The target was a bacterial ATP-dependent zinc protease.

Target sequence: MKHQELPIIGWREWIALPEIGITKIKAKIDTGARTSSLHAFDIETFEIDGKPRVKFKINPQQRDTNQTVIAEAELIDERNVRSSSGQAELRPVIFTEVNLMQKKWQVELTLTNRELMGFRMLLGRQAVRGFFLINPGKSYLDKNAKNSQKEEQKMVGKQQNENRYFIH

Starting minibinder sequence: QSLEDQLTPDQLAHAGDLYEILVRRYRFYLRTRGLKATSKAREAFFEKQAERFKNSDPLAKKIYKIAMKRMRKKFAKEVEKNDKQ

Co-folded model of the target and the binder:
């Protein structure tokens, strides 16, 4: 057999980033961008035993700024960008698991403190090419994201005691 | 049948992108730890990456294997040189 049909995703989807403790985040599927980006703040790089790390915060829900996720990941790269003010800025890069349409895979994410035009996350061509077809007229086609939202709401009411937001 | 024959052109392009990511990650890994590109350093890095991909989608695992094969070819001469020291 040659090729299986690829699942179809919309131009925006709810996705999970489980290694950094995000169960649901709105992502634009941005075919005009090669790489993926995550809007984060309080971004701080550091070392543990000579191994570079980055610690950062995310508000995954744009309408609920009280749900801040604190995350830490291995720093795998740093990219120099120049801000509009002309100052050089180092943007950390991480490599983390994405879950979308029941597929789990590793994606390179640049951490930025700049807004991403109404999204917390952009998922670029590097991440999606070969995994999905994109319907630009549809949104939120991943039905598992709806089930996760219902489960997340139930878990908030039960009060979860485990610290699962600090991995790698 | 080779892994490359099992994949579409877009999936092979994904493998190319992953290869470039892994090359940058490996060079960063070496630089920040003050390591030379020896076979020991390479295998430590590869073991770390294998752990990241162990629960990935089967397609992602195939893509990863292709990217790693290309990485081994990329650094073969440098590893051979540095292992002699």

All structures and binding outcomes here were predicted by computer, not measured in experiments.

## Step 1: Along helix 1

With H14V/I21N/F28R, the modelled interface deteriorated sharply. Binder His14 had hydrogen-bonded to the backbone of target Gln126 and Arg129, which valine's side chain could not do. Binder Asn21 traded packing on target Phe95 and Glu108 for a hydrogen bond to Glu108. Binder Arg28 paired with target Glu78 but left Pro52, Leu75 and Ile76. The new polar contacts apparently could not repay these losses, and the starting design remained the current lead.

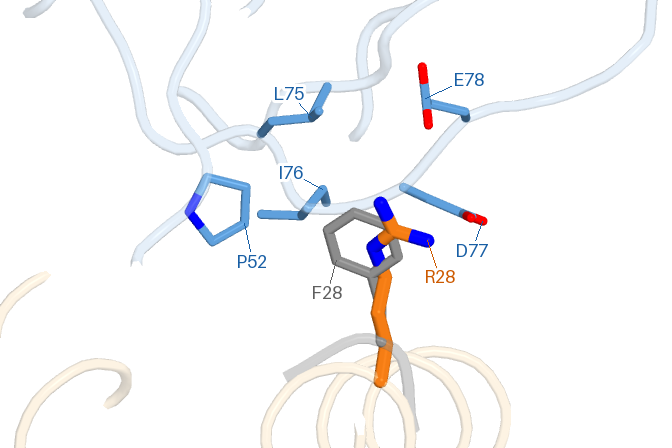
F28R beside target Pro52, Ile76 and Glu78, with the old side chain gray, the new one orange and target residues blue. Dashes in these pictures mark polar contacts in a single prediction; the text counts only contacts that most of the models share.

## Step 2: One site in each helix

A13M/R52N/A60E was predicted to bind far more weakly and was dropped. Binder Arg52 had formed salt bridges with target Glu19 and Glu74 and hydrogen bonds with Gln106 and the Phe95 backbone. The shorter, neutral asparagine only grazed Gln106, a plausible cause. Binder Glu60 gained a hydrogen bond to the target backbone but left Phe131, while Met13 stayed against target Arg129.

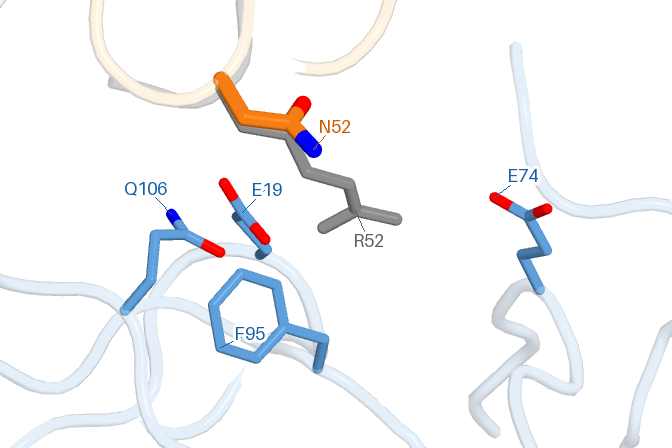
R52N with target Glu19, Glu74, Phe95 and Gln106.

## Step 3: The start of helix 1

D10Y/Q11H/A13S made the modelled interface deteriorate greatly and was discarded. Binder Asp10 and Ala13 had rested against target Arg129; the tyrosine instead engaged target His3, and the serine scarcely reached Arg129. Binder His11 kept the bond to target Gly130, but Asp17 lost its salt bridge to target Arg34, suggesting a less well seated helix.

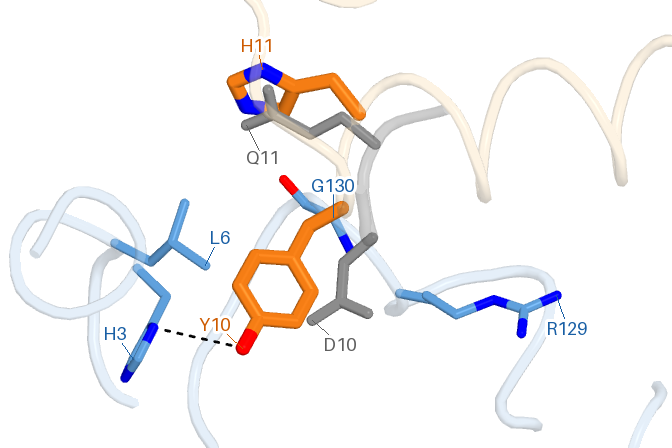
Q11H and D10Y with target His3, Leu6, Arg129 and Gly130.

## Step 4: A charge in helix 2

K48R left predicted binding about the same and was not kept. Both positive side chains formed a salt bridge with target Glu74, so either seemed adequate.

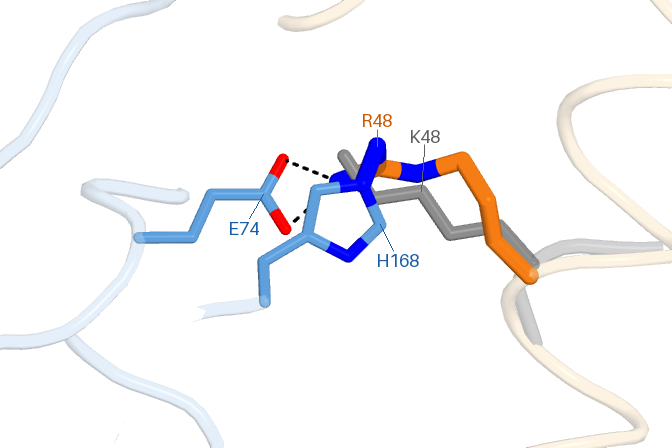
K48R with target Glu74 and His168.

## Step 5: A loop and helix 3

The L7H/A60H/I63V variant was predicted to bind more weakly and was set aside. Binder position 7 made no lasting contact, and positions 60 and 63 still met the aromatic patch of target Trp105 and Phe131. The losses lay elsewhere, at target Arg34, Phe95 and Gln106, perhaps because the altered side-chain sizes shifted the binder.

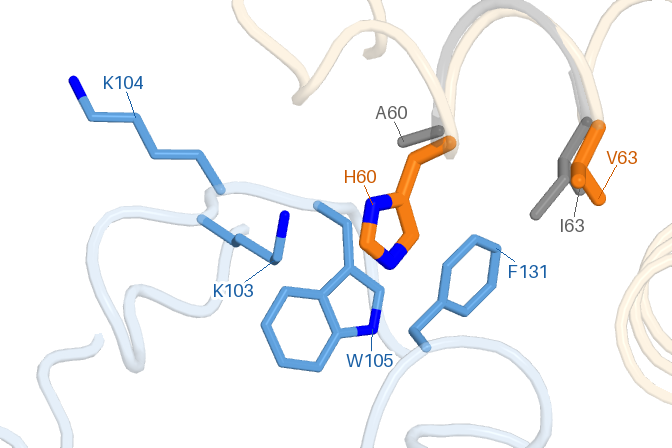
A60H and I63V with target Lys103, Lys104, Trp105 and Phe131.

## Step 6: A methionine in helix 3

M71L made no appreciable difference to predicted binding, and the current lead stood. Neither side chain held a contact with the target, although binder Arg25 lost its packing against target Phe95.

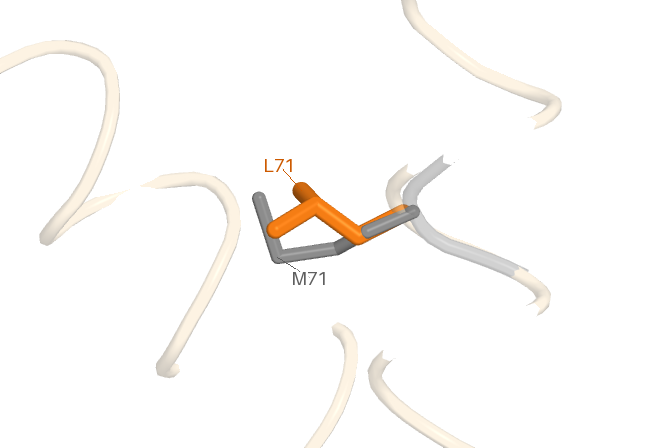
M71L, with no target residue near enough to draw.

## Step 7: Three large side chains

The modelled interface deteriorated severely under F28D/R52A/L59Y, which was rejected. Binder Asp28, short and charged, hardly reached the nonpolar patch of target Pro52, Leu75 and Ile76. Binder Ala52 retained only its backbone bond to target Gln106. Either loss could have outweighed the new hydrogen bond from binder Tyr59 to target Gly130.

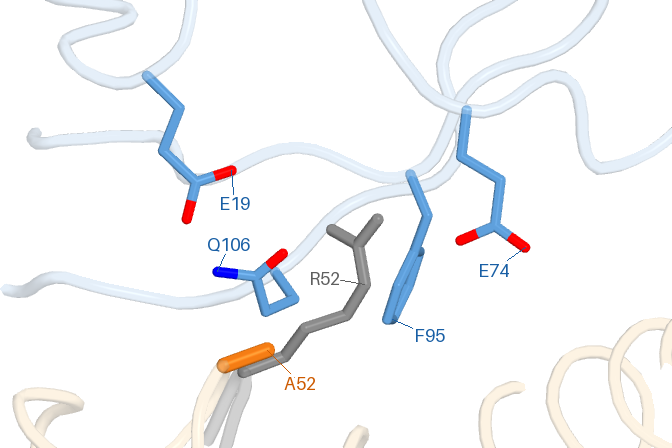
R52A with target Glu19, Glu74, Phe95 and Gln106.

## Step 8: A tyrosine and two arginines

F28Y/K48R/L59R was predicted to bind more weakly and was not adopted. Binder Tyr28 touched only target Pro52, possibly because its hydroxyl fitted the patch poorly. Binder Arg59 stayed on target Phe131, but Arg48 lacked the salt bridge it had made in step 4: the same substitution behaved differently in combination.

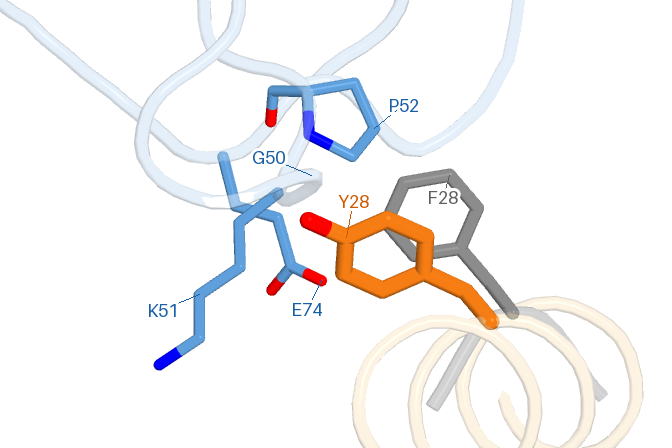
F28Y with target Gly50, Lys51, Pro52 and Glu74, the old binder overlaid on the new pose.

## Step 9: Helix 1 and a loop

After Q11R/R33H/S56M, the modelled interface deteriorated markedly, so the current lead stayed. Binder Arg11 preserved the bond to target Gly130, but His33 lost the salt bridge to target Glu74. Binder Met56 settled against target Gln106 while binder Phe53 left both Gln106 and Phe95, which suggested competition for space.

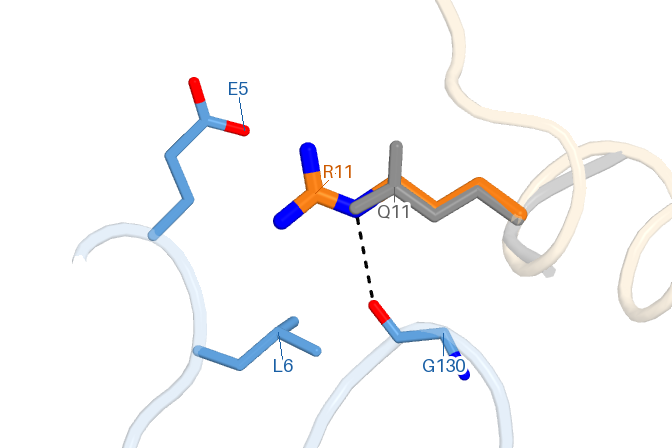
Q11R with target Glu5, Leu6 and Gly130.

## Step 10: Late in helix 3

Predicted binding held steady with E80A, which was not carried forward. Neither residue engaged the target, so this charge appeared dispensable.

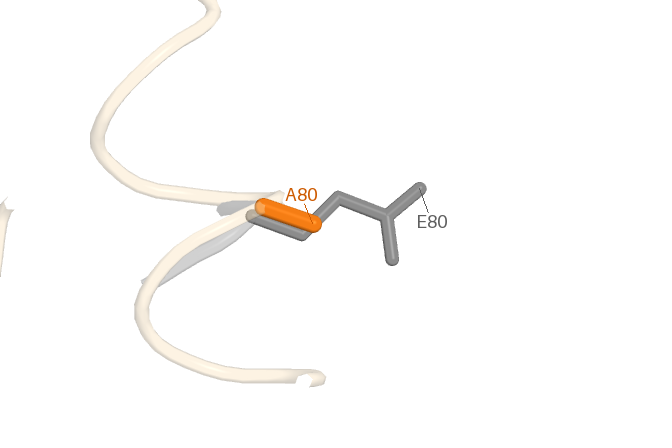
E80A, with no target residue within drawing range.

## Step 11: Near the amino terminus

Q6D/T8Y/H14V was predicted to bind much more weakly and was dropped. In the binder's loop, Asp6 brushed target His3, and Tyr8 lay against it and bonded to the Gln4 backbone. Binder Val14 again forfeited histidine's hydrogen bonds. This echo of step 1 implicated His14, although neither step isolated it.

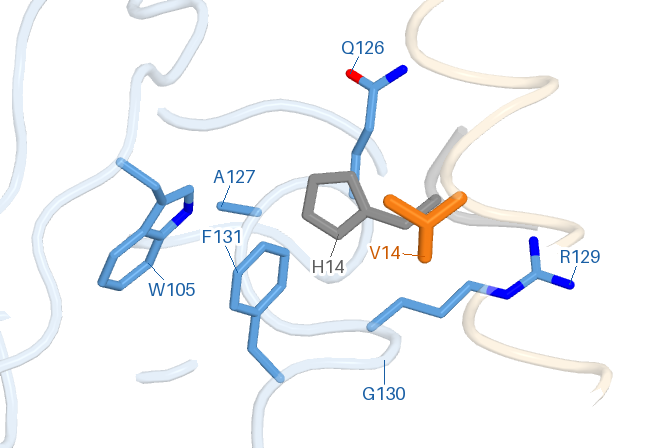
H14V with target Gln126, Ala127, Arg129 and Phe131.

## Step 12: Positions 19, 22 and 37

With Y19F/L22Q/A37P, the modelled interface improved, and this variant became the current lead. Binder Gln22 in helix 1 only skimmed target Phe95, while binder Phe19 and Pro37 made no lasting contact. The contacts did not explain the gain. Proline might have stiffened its loop, but no single substitution could be credited.

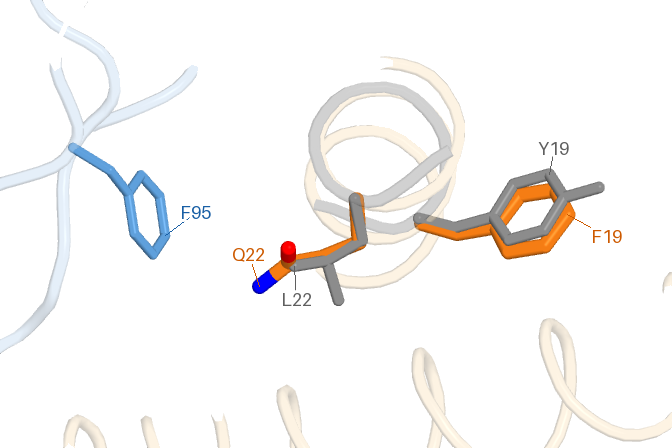
L22Q and Y19F with target Phe95.

## Step 13: A ring at position 11

Q11F alone made the modelled interface deteriorate sharply and was rejected. Binder Gln11 had lain against target Gly130 and hydrogen-bonded to its backbone, whereas phenylalanine scarcely touched it. Histidine and arginine had both kept that bond, albeit in unfavorable combinations, so the site seemed to need a hydrogen-bond donor.

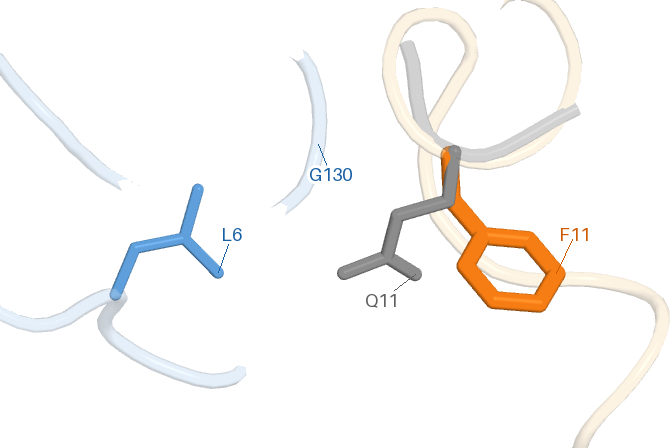
Q11F with target Leu6 and Gly130.

## Step 14: A lysine at position 60

The A60K variant was predicted to bind far more weakly and was discarded. Lysine still touched target Trp105 and Phe131, but binder Asp57 lost its packing on target Lys103 and its backbone bond to Lys104. That bond had also vanished in the Glu60 variant, and the His60 variant had fared poorly too. Small alanine probably allowed a closer approach.

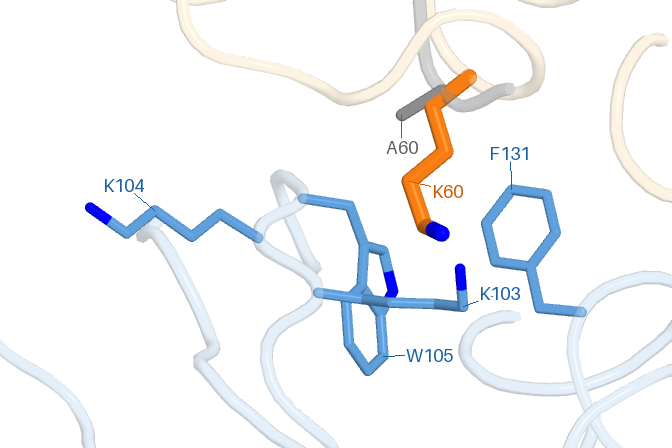
A60K with target Lys103, Lys104, Trp105 and Phe131.

## Step 15: The middle of helix 1

R25M improved the modelled interface and joined the current lead. In the preceding lead, binder Arg25 had rested on target Ile76 and Phe95 without a salt bridge. Methionine kept that packing with no charge, which probably suited these hydrophobic residues better. Meanwhile, binder Arg52 switched its salt bridge from target Glu19 to Glu74 and lost a hydrogen bond to Gln106.

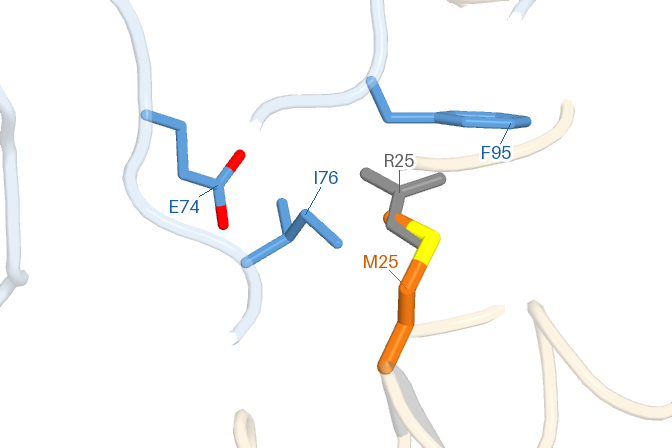
R25M with target Glu74, Ile76 and Phe95.

## Step 16: One methyl group

The modelled interface was essentially unchanged by T32S, and threonine was retained. Serine still met target Pro52 from the end of helix 1, so the methyl group apparently added little.

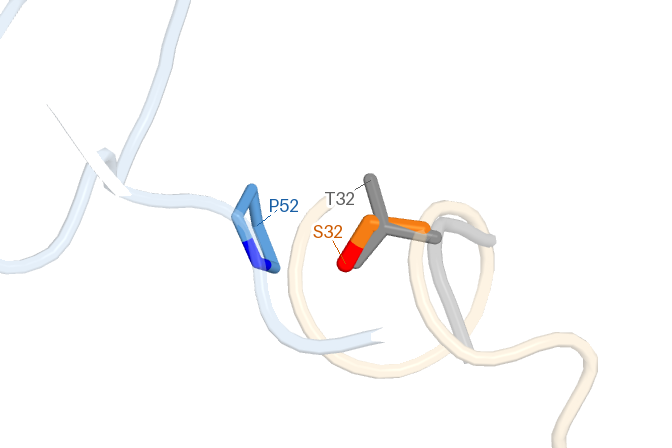
T32S with target Pro52.

## Step 17: A glutamate in helix 1

E20Y was predicted to bind about as tightly as the current lead and was not kept. Binder Glu20's salt bridge to target Arg34 disappeared without replacement, suggesting that it contributed little, as is common for ion pairs exposed to water.

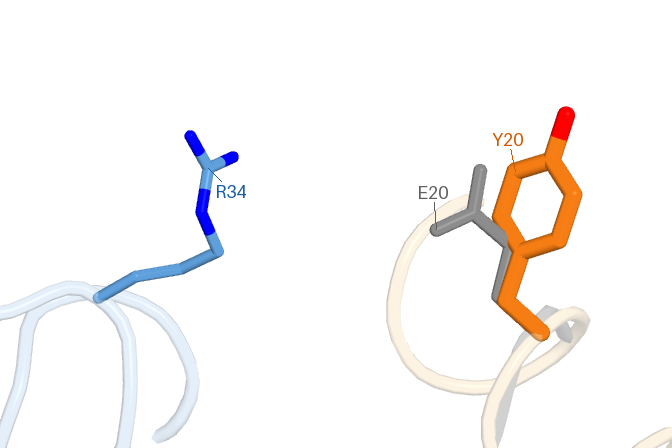
E20Y with target Arg34.

## Step 18: The loop before helix 3

D57L had little effect on predicted binding, and aspartate stayed. Leucine gave up the salt bridge to target Lys103 but preserved the packing there and the backbone bond to Lys104. As in step 14, close backbone approach seemed more important than the ion pair.

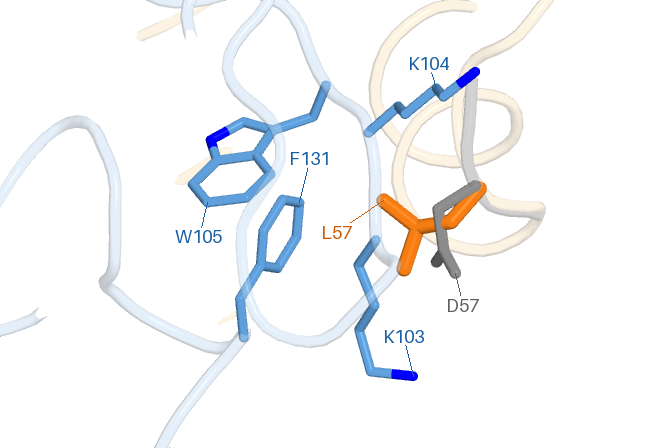
D57L with target Lys103, Lys104, Trp105 and Phe131.

## The resulting design

The best design came from step 15 and carried Y19F/L22Q/R25M/A37P. It was predicted to bind far more tightly than the starting design, with a confidently modelled interface.

Final sequence: QSLEDQLTPDQLAHAGDLFEIQVRMYRFYLRTRGLKPTSKAREAFFEKQAERFKNSDPLAKKIYKIAMKRMRKKFAKEVEKNDKQ

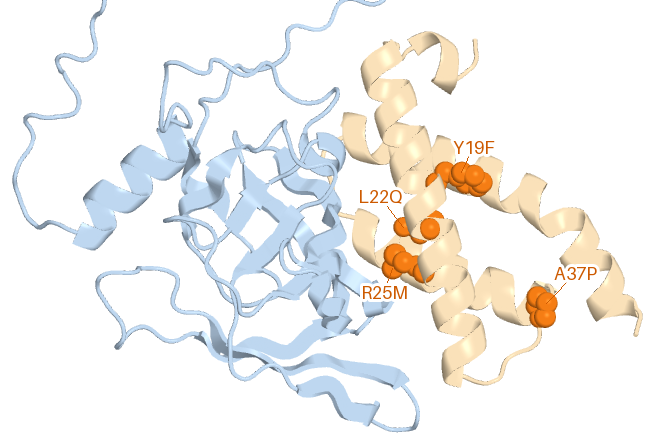
The final complex, with the target pale blue, the binder pale orange and the substituted side chains as orange spheres.

The predictions favored hydrogen-bond donors at binder Gln11 and His14, facing the target backbone from Gln126 to Gly130. They favored nonpolar Ile21, Met25 and Phe28 along target Phe95, Ile76 and Pro52, a long cationic Arg52 reaching target Glu74 and Gln106, and a small Ala60 beside target Phe131. Single substitutions supported positions 11, 25 and 60; the rest were inferred from combinations.

The salt bridges of binder Glu20 and Asp57 each appeared optional. The predictions went against removing side chains that bonded to the target backbone, putting charged or polar groups on its hydrophobic patches, shortening binder Arg52, and adding bulk at position 60.